The target is UPF0235 protein FJW79_00780, from Actinomycetota.

Target sequence: MAGMALPPEVVAPHPDGVVVTVWVVPGASRDEVVGRHGGALRVRVTAPADGGRANRAAAALVARALGGEGGTVISGRASRRKRVVVAGVSAAAAAMRLQSVIGDG

Starting nanobody, numbered sequentially like the target: QVQLQESGGGLVQPGGSLRLSCAASGDVSSIDIMGWYRQSPGKQRELVATITSGGKTNHVYSVKGRFTISRENAKNAWYLQMNSLKPEDTGVYYCHALTYRNRESWGQGTQVTVSS

Every structure and binding outcome here is a computer prediction, not a measurement.

## Design 1: CDR1 and CDR2

Problem: What does D32K/N58G do to the starting nanobody?

Solution: It comes out ahead in the prediction and becomes the baseline. Binder position 32 trades a salt bridge with target R97 for a nearby like charge, while G58 gives up most of asparagine's packing on target Q99. CDR2 gains elsewhere: T50 packs on that glutamine, and K56 and T57 hydrogen-bond to target V101 and D104. These gains may outweigh the lost salt bridge and some lost CDR3 contacts, but neither mutation can take sole credit.

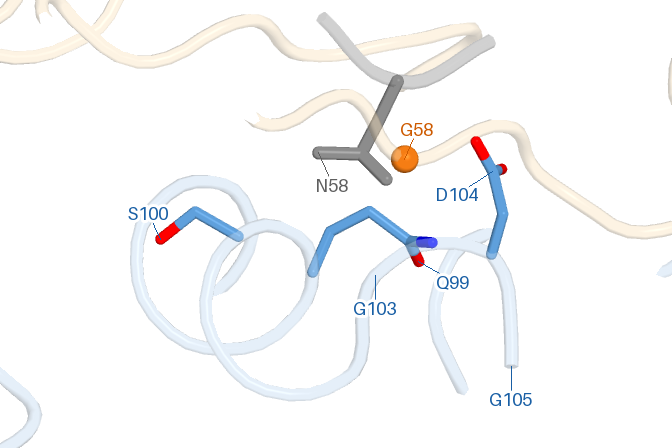
N58G near target Q99, G103 and D104, with the old side chain in gray, the new in orange and target residues in blue. These views use one predicted model apiece and draw its polar contacts as dashes; some don't hold up in repeat predictions, and the text doesn't count them.

## Design 2: Two aromatics

Problem: How does K32Y/N102W fare in CDR1 and CDR3?

Solution: The pair is predicted to be very harmful, and the baseline stays. Tyrosine removes the like charge beside target R97, but tryptophan replaces an asparagine that hydrogen-bonds to R97 and the target's G67 backbone. The model finds no reliable placement for this binder, so the cause is uncertain.

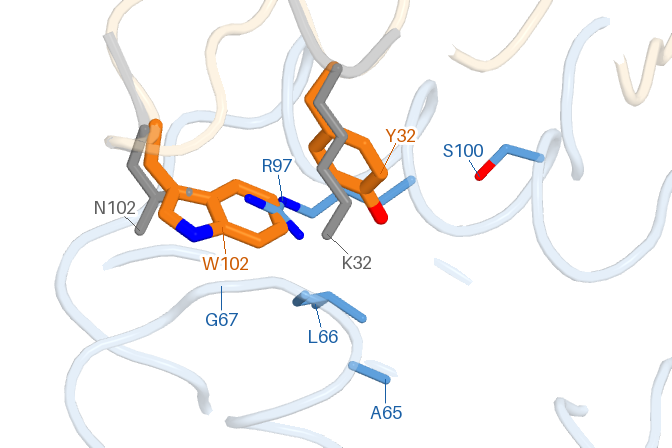
K32Y/N102W overlaid on the baseline pose, near target L66, G67 and R97.

## Design 3: Methionine at 104

Problem: What happens when E104M takes a charge out of CDR3?

Solution: The design is far less likely to bind, by the model, and is dropped. The binder's glutamate hydrogen-bonds to target S90, whereas methionine rests on target A92 and A93. Binder H96 also loses contact with A92. In this setting, the greasy contact apparently fails to cover those losses.

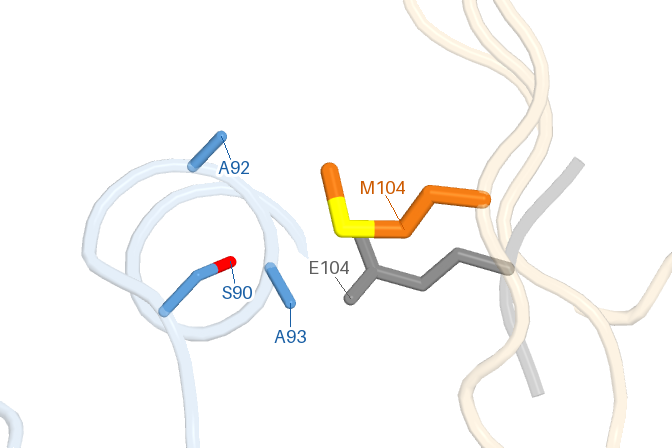
E104M beside target S90, A92 and A93.

## Design 4: Glutamine at 56

Problem: How does CDR2 respond to K56Q?

Solution: The mutation is computed to be unfavorable and is not kept. The binder's lysine hydrogen-bonds to the backbone of target S100 and V101, near the end of a helix, where exposed carbonyls suit a positive charge. The shorter, neutral glutamine only grazes S100. Binder H59 also loses its bond to target Q99, and binder K64 its packing on target D104.

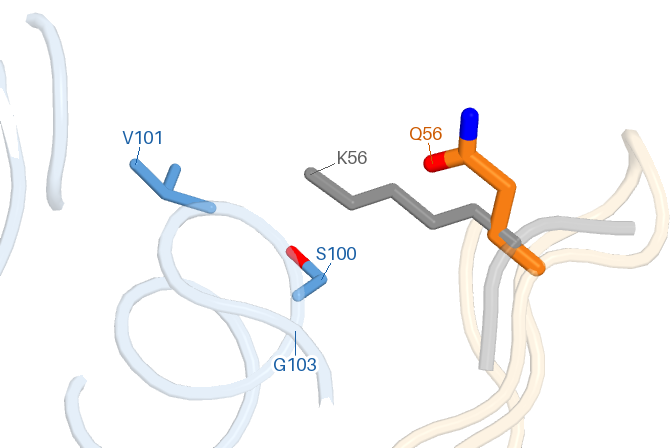
K56Q near target S100, V101 and G103.

## Design 5: Valine at 96

Problem: What is the effect of H96V at the base of CDR3?

Solution: It is predicted to be helpful and joins the baseline. The binder's histidine packs against target A92 and M96. Valine keeps only the methionine contact, but binder L98 now packs there too. A small nonpolar side chain probably suits this hydrophobic helix face better than a polar ring, and may leave its neighbor room to settle.

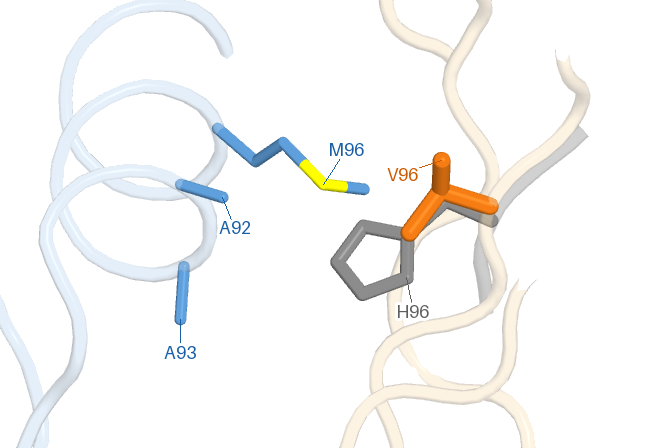
H96V facing target A92, A93 and M96.

## Design 6: Rings in CDR2 and CDR3

Problem: What comes of K56F/N102W?

Solution: It falls behind in the prediction, leaving the baseline unchanged. Binder F56 lies against target S100, I102 and G103, and binder W102 against target G67 and R97. The rings find surfaces to touch, but the hydrogen bonds of both original residues disappear, as does the backbone pairing of binder T57 with target D104. Packing seems a poor substitute, though each mutation's share is unknown.

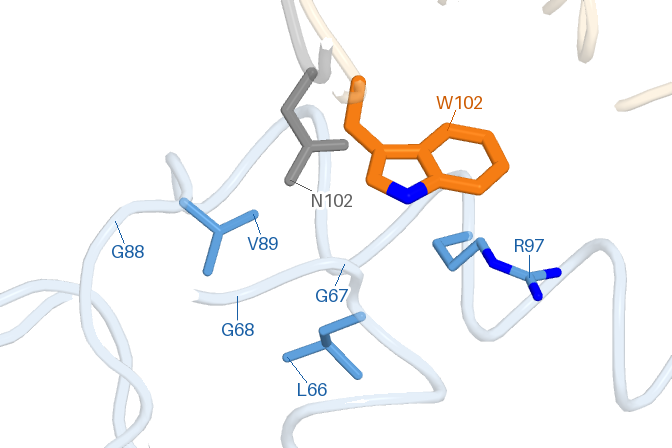
N102W beside target L66, G67 and R97.

## Design 7: One glycine out, another in

Problem: Where does G35D/N102G leave the binder?

Solution: Far behind in the prediction, so it is set aside. Binder G35 scarcely contacts target M96, while D35 forms a salt bridge with target R97. Binder G102 loses asparagine's bonds to target G67 and R97 and merely brushes target V101. The whole nanobody docks differently, so the salt bridge belongs to another arrangement and does not add to the existing interface.

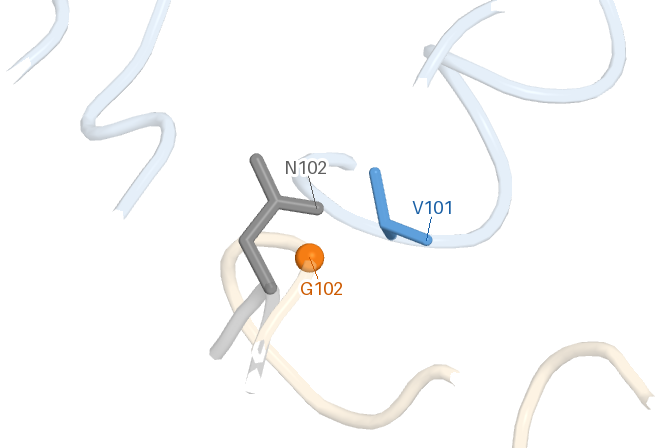
N102G near target V101, with the earlier binder overlaid on the new pose.

## Design 8: Both ends of CDR2

Problem: How does the interface take T50E/G58I?

Solution: The model predicts severe damage, and neither mutation is kept. In the baseline, binder T50 packs on target M96 and Q99, and binder G58 lies just off target Q99, G103 and D104. A charge against methionine or a branched side chain in glycine's place could each be disruptive, but there is no dependable structure to show which.

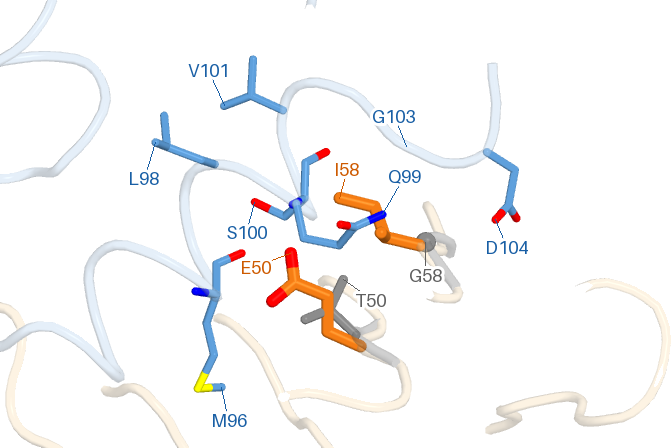
T50E/G58I overlaid on the baseline pose, near target M96, Q99 and D104.

## Design 9: Tryptophan at 33

Problem: What does I33W do in CDR1?

Solution: It is computed to be strongly unfavorable and is discarded. The binder's isoleucine packs on both M96 and R97 of the target, while tryptophan keeps only R97. The broad ring probably fits this stretch of helix poorly, and a new contact between binder N102 and target A93 does not compensate.

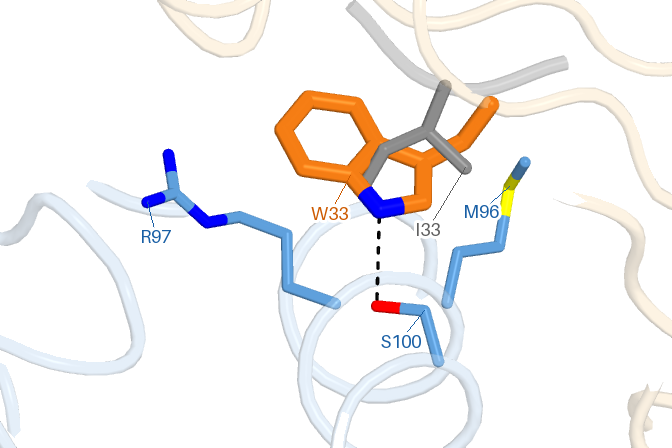
I33W against target M96, R97 and S100.

## Design 10: Arginine at 100

Problem: Does Y100R in CDR3 change the outlook?

Solution: It is predicted to be harmless but no better, so the baseline stands. Tyrosine and arginine alike make only glancing contact with target R97, which may explain the indifference. Binder Y61 picks up a contact with target M4, to no evident benefit.

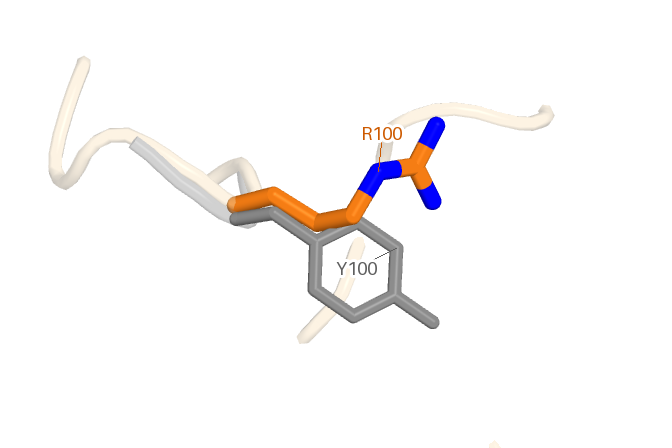
Y100R, with no target residue close enough to be drawn.

## Design 11: Aspartate at 99

Problem: What about T99D, one position earlier in CDR3?

Solution: The mutation is predicted to be tolerated, without a gain, and is not adopted. The binder's threonine hardly reaches target R97, and aspartate has no consistent target contact. An opposite charge in the neighborhood does not guarantee a salt bridge.

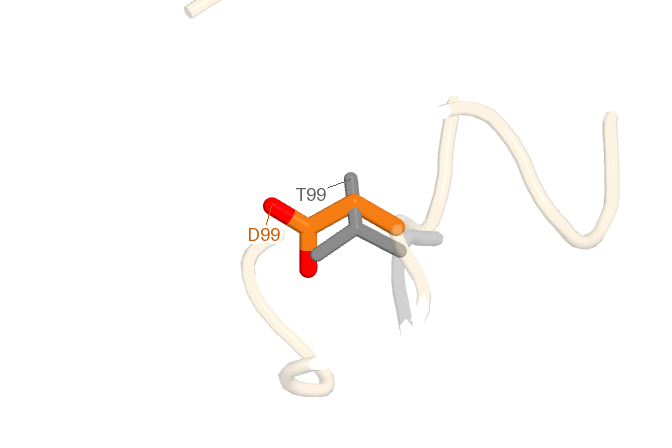
T99D, with no target residue within drawing range.

## Design 12: Position 104 revisited

Problem: How does E104M fare now that the baseline carries V96?

Solution: It comes out about level in the prediction, and glutamate stays. Methionine again exchanges the hydrogen bond to target S90 for packing on target A92 and A93. This time binder K32 and I33 also gain contacts, with target R97 and S100 respectively. The same mutation was very costly alongside binder H96, so the value of the serine bond seems to depend on the surrounding packing.

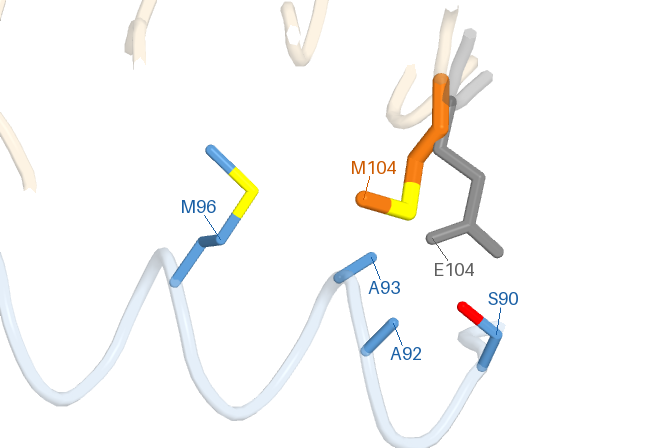
E104M near target S90, A92, A93 and M96.

## Design 13: Flexible nonpolar side chains

Problem: What does K56L/N102M do at these two polar positions?

Solution: It makes the nanobody less likely to bind, by the model, and is rejected. Binder L56 only skims target S100, while binder M102 packs on target L66, G67 and R97. As with the aromatic pair, both sets of hydrogen bonds vanish and binder L98 loses contact with R97. The common thread suggests that polar groups matter at one or both sites.

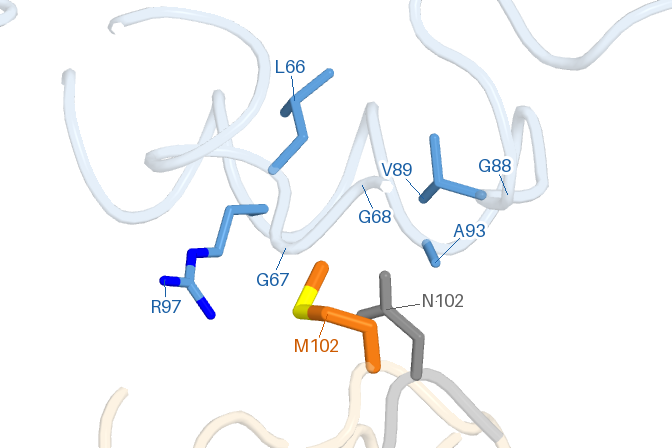
N102M beside target L66, G67 and R97.

## Design 14: Two residues facing the helix

Problem: What is the result of I33F/V96H?

Solution: The pair is predicted to be highly damaging, and the baseline holds. Binder F33 keeps isoleucine's contacts with target M96 and R97 and adds S100. Binder H96 regains target A92, but framework residue L47 loses target M96. Restoring histidine undoes an earlier gain, so phenylalanine cannot be blamed alone. Two rings may crowd the methionine, even as they touch more residues.

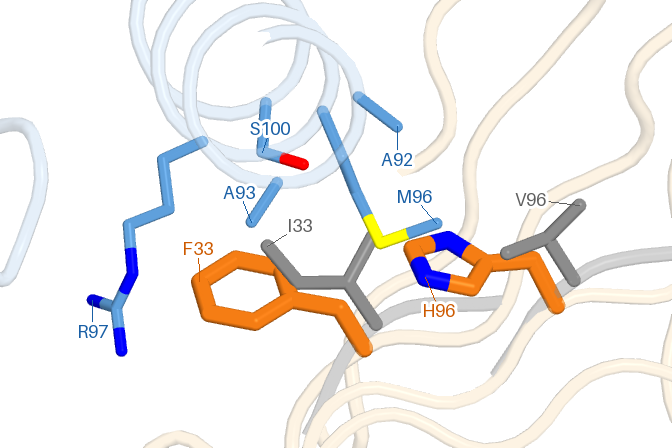
I33F/V96H around target A92, M96, R97 and S100.

## Design 15: Nonpolar residues in CDR2

Problem: How does T50W/K56I compare with the baseline?

Solution: It trails by a wide margin in the prediction and goes no further. Tryptophan replaces the small binder threonine lying against target M96 and Q99, and isoleucine cannot make lysine's bonds to the target's S100 and V101 backbone. Crowding and lost bonds are both plausible causes, but the modelled complex is too uncertain to tell.

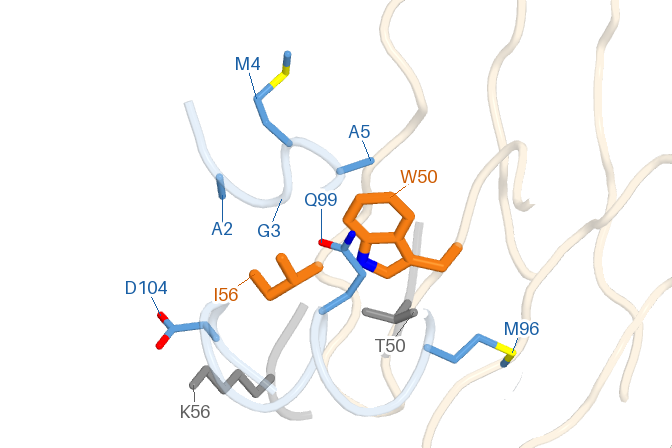
T50W/K56I with target M96, Q99 and D104 and the N-terminal stretch A2 to A5.

## Design 16: Neighbors in CDR3

Problem: What happens when T99D/Y100R are made together?

Solution: The combination is predicted to be advantageous and becomes the baseline. Both binder positions go from marginal contact to hydrogen-bonding with target R97 through their backbones, and binder N102 adds packing on target A93. Neither mutation helped alone. Since the new bonds use the main chain, the pair probably works by favoring a loop shape that presents it to the arginine.

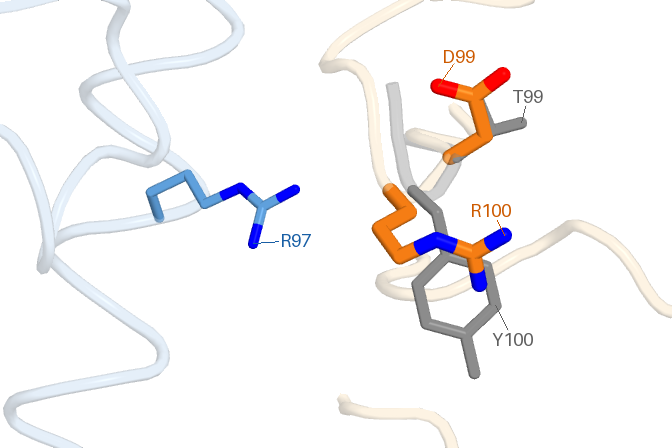
T99D/Y100R beside target R97.

## Design 17: Phenylalanine at 98

Problem: How does L98F play out in CDR3?

Solution: It is computed to be very unfavorable, so leucine remains. The binder's leucine packs on target A93 and M96, while phenylalanine retains only M96. Binder D99 and R100 lose their backbone bonds to target R97, and binder N102 loses contact with target V89. The larger ring likely pushes the loop out of position.

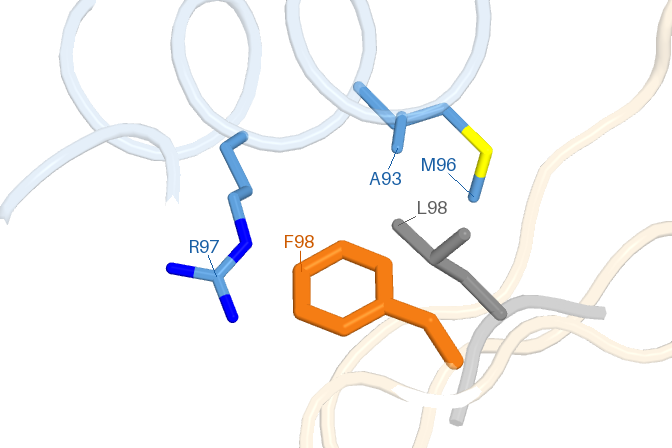
L98F against target A93, M96 and R97.

## Design 18: Two glycines

Problem: What follows from G35F/G58D?

Solution: Binding is much less likely, by the model, and the baseline is retained. Binder G35 sits at the edge of contact with target M96, and binder G58 with target Q99, G103 and D104. Phenylalanine may lack room, and aspartate may repel target D104. With no trustworthy placement of the variant, both explanations remain guesses.

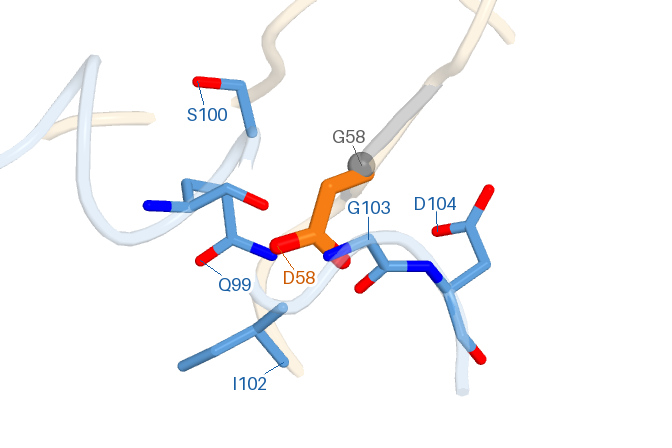
G58D overlaid on the baseline pose, near target Q99, G103 and D104.

## What this target wants

The best design is design 16, which carries D32K/N58G/H96V/T99D/Y100R. It is predicted to bind far better than the start, with moderate confidence in the modelled interface.

Final sequence: QVQLQESGGGLVQPGGSLRLSCAASGDVSSIKIMGWYRQSPGKQRELVATITSGGKTGHVYSVKGRFTISRENAKNAWYLQMNSLKPEDTGVYYCVALDRRNRESWGQGTQVTVSS

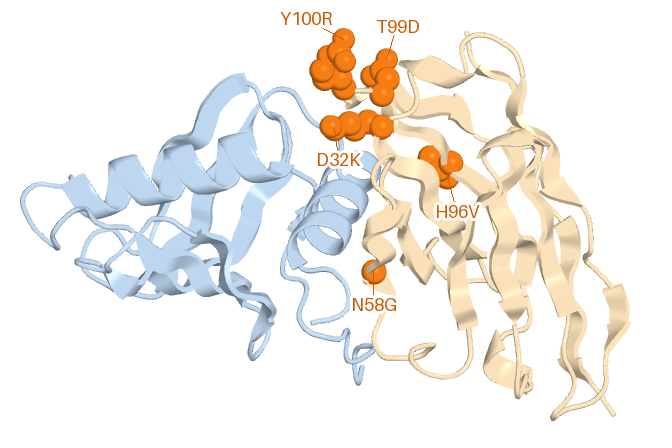
The final complex, with the target in pale blue, the binder in pale orange and mutated side chains as orange spheres.

The predictions favor compact, uncharged side chains around target M96: binder I33, T50, V96 and L98. Framework residues Y37, L47 and W106 complete the cover on this helix, though they were never varied.

Around that core, the predictions favor hydrogen bonds. Binder K56 reaches the target's S100 and V101 backbone, while binder T57, H59 and K64 hold target D104. Binder N102 bonds to the target's L66 and G67 backbone and to R97, which also meets the binder's main chain when D99 and R100 are present together. Binder E104 bonds to target S90, although methionine was tolerated there alongside V96.

The changes to avoid, by the model, are aromatic rings at binder positions 33 and 98 and the loss of lysine at 56. Every design that replaced binder N102 or T50, or filled in G35 or G58, also fell behind, but these mutations always came in pairs, so the case against each is weaker.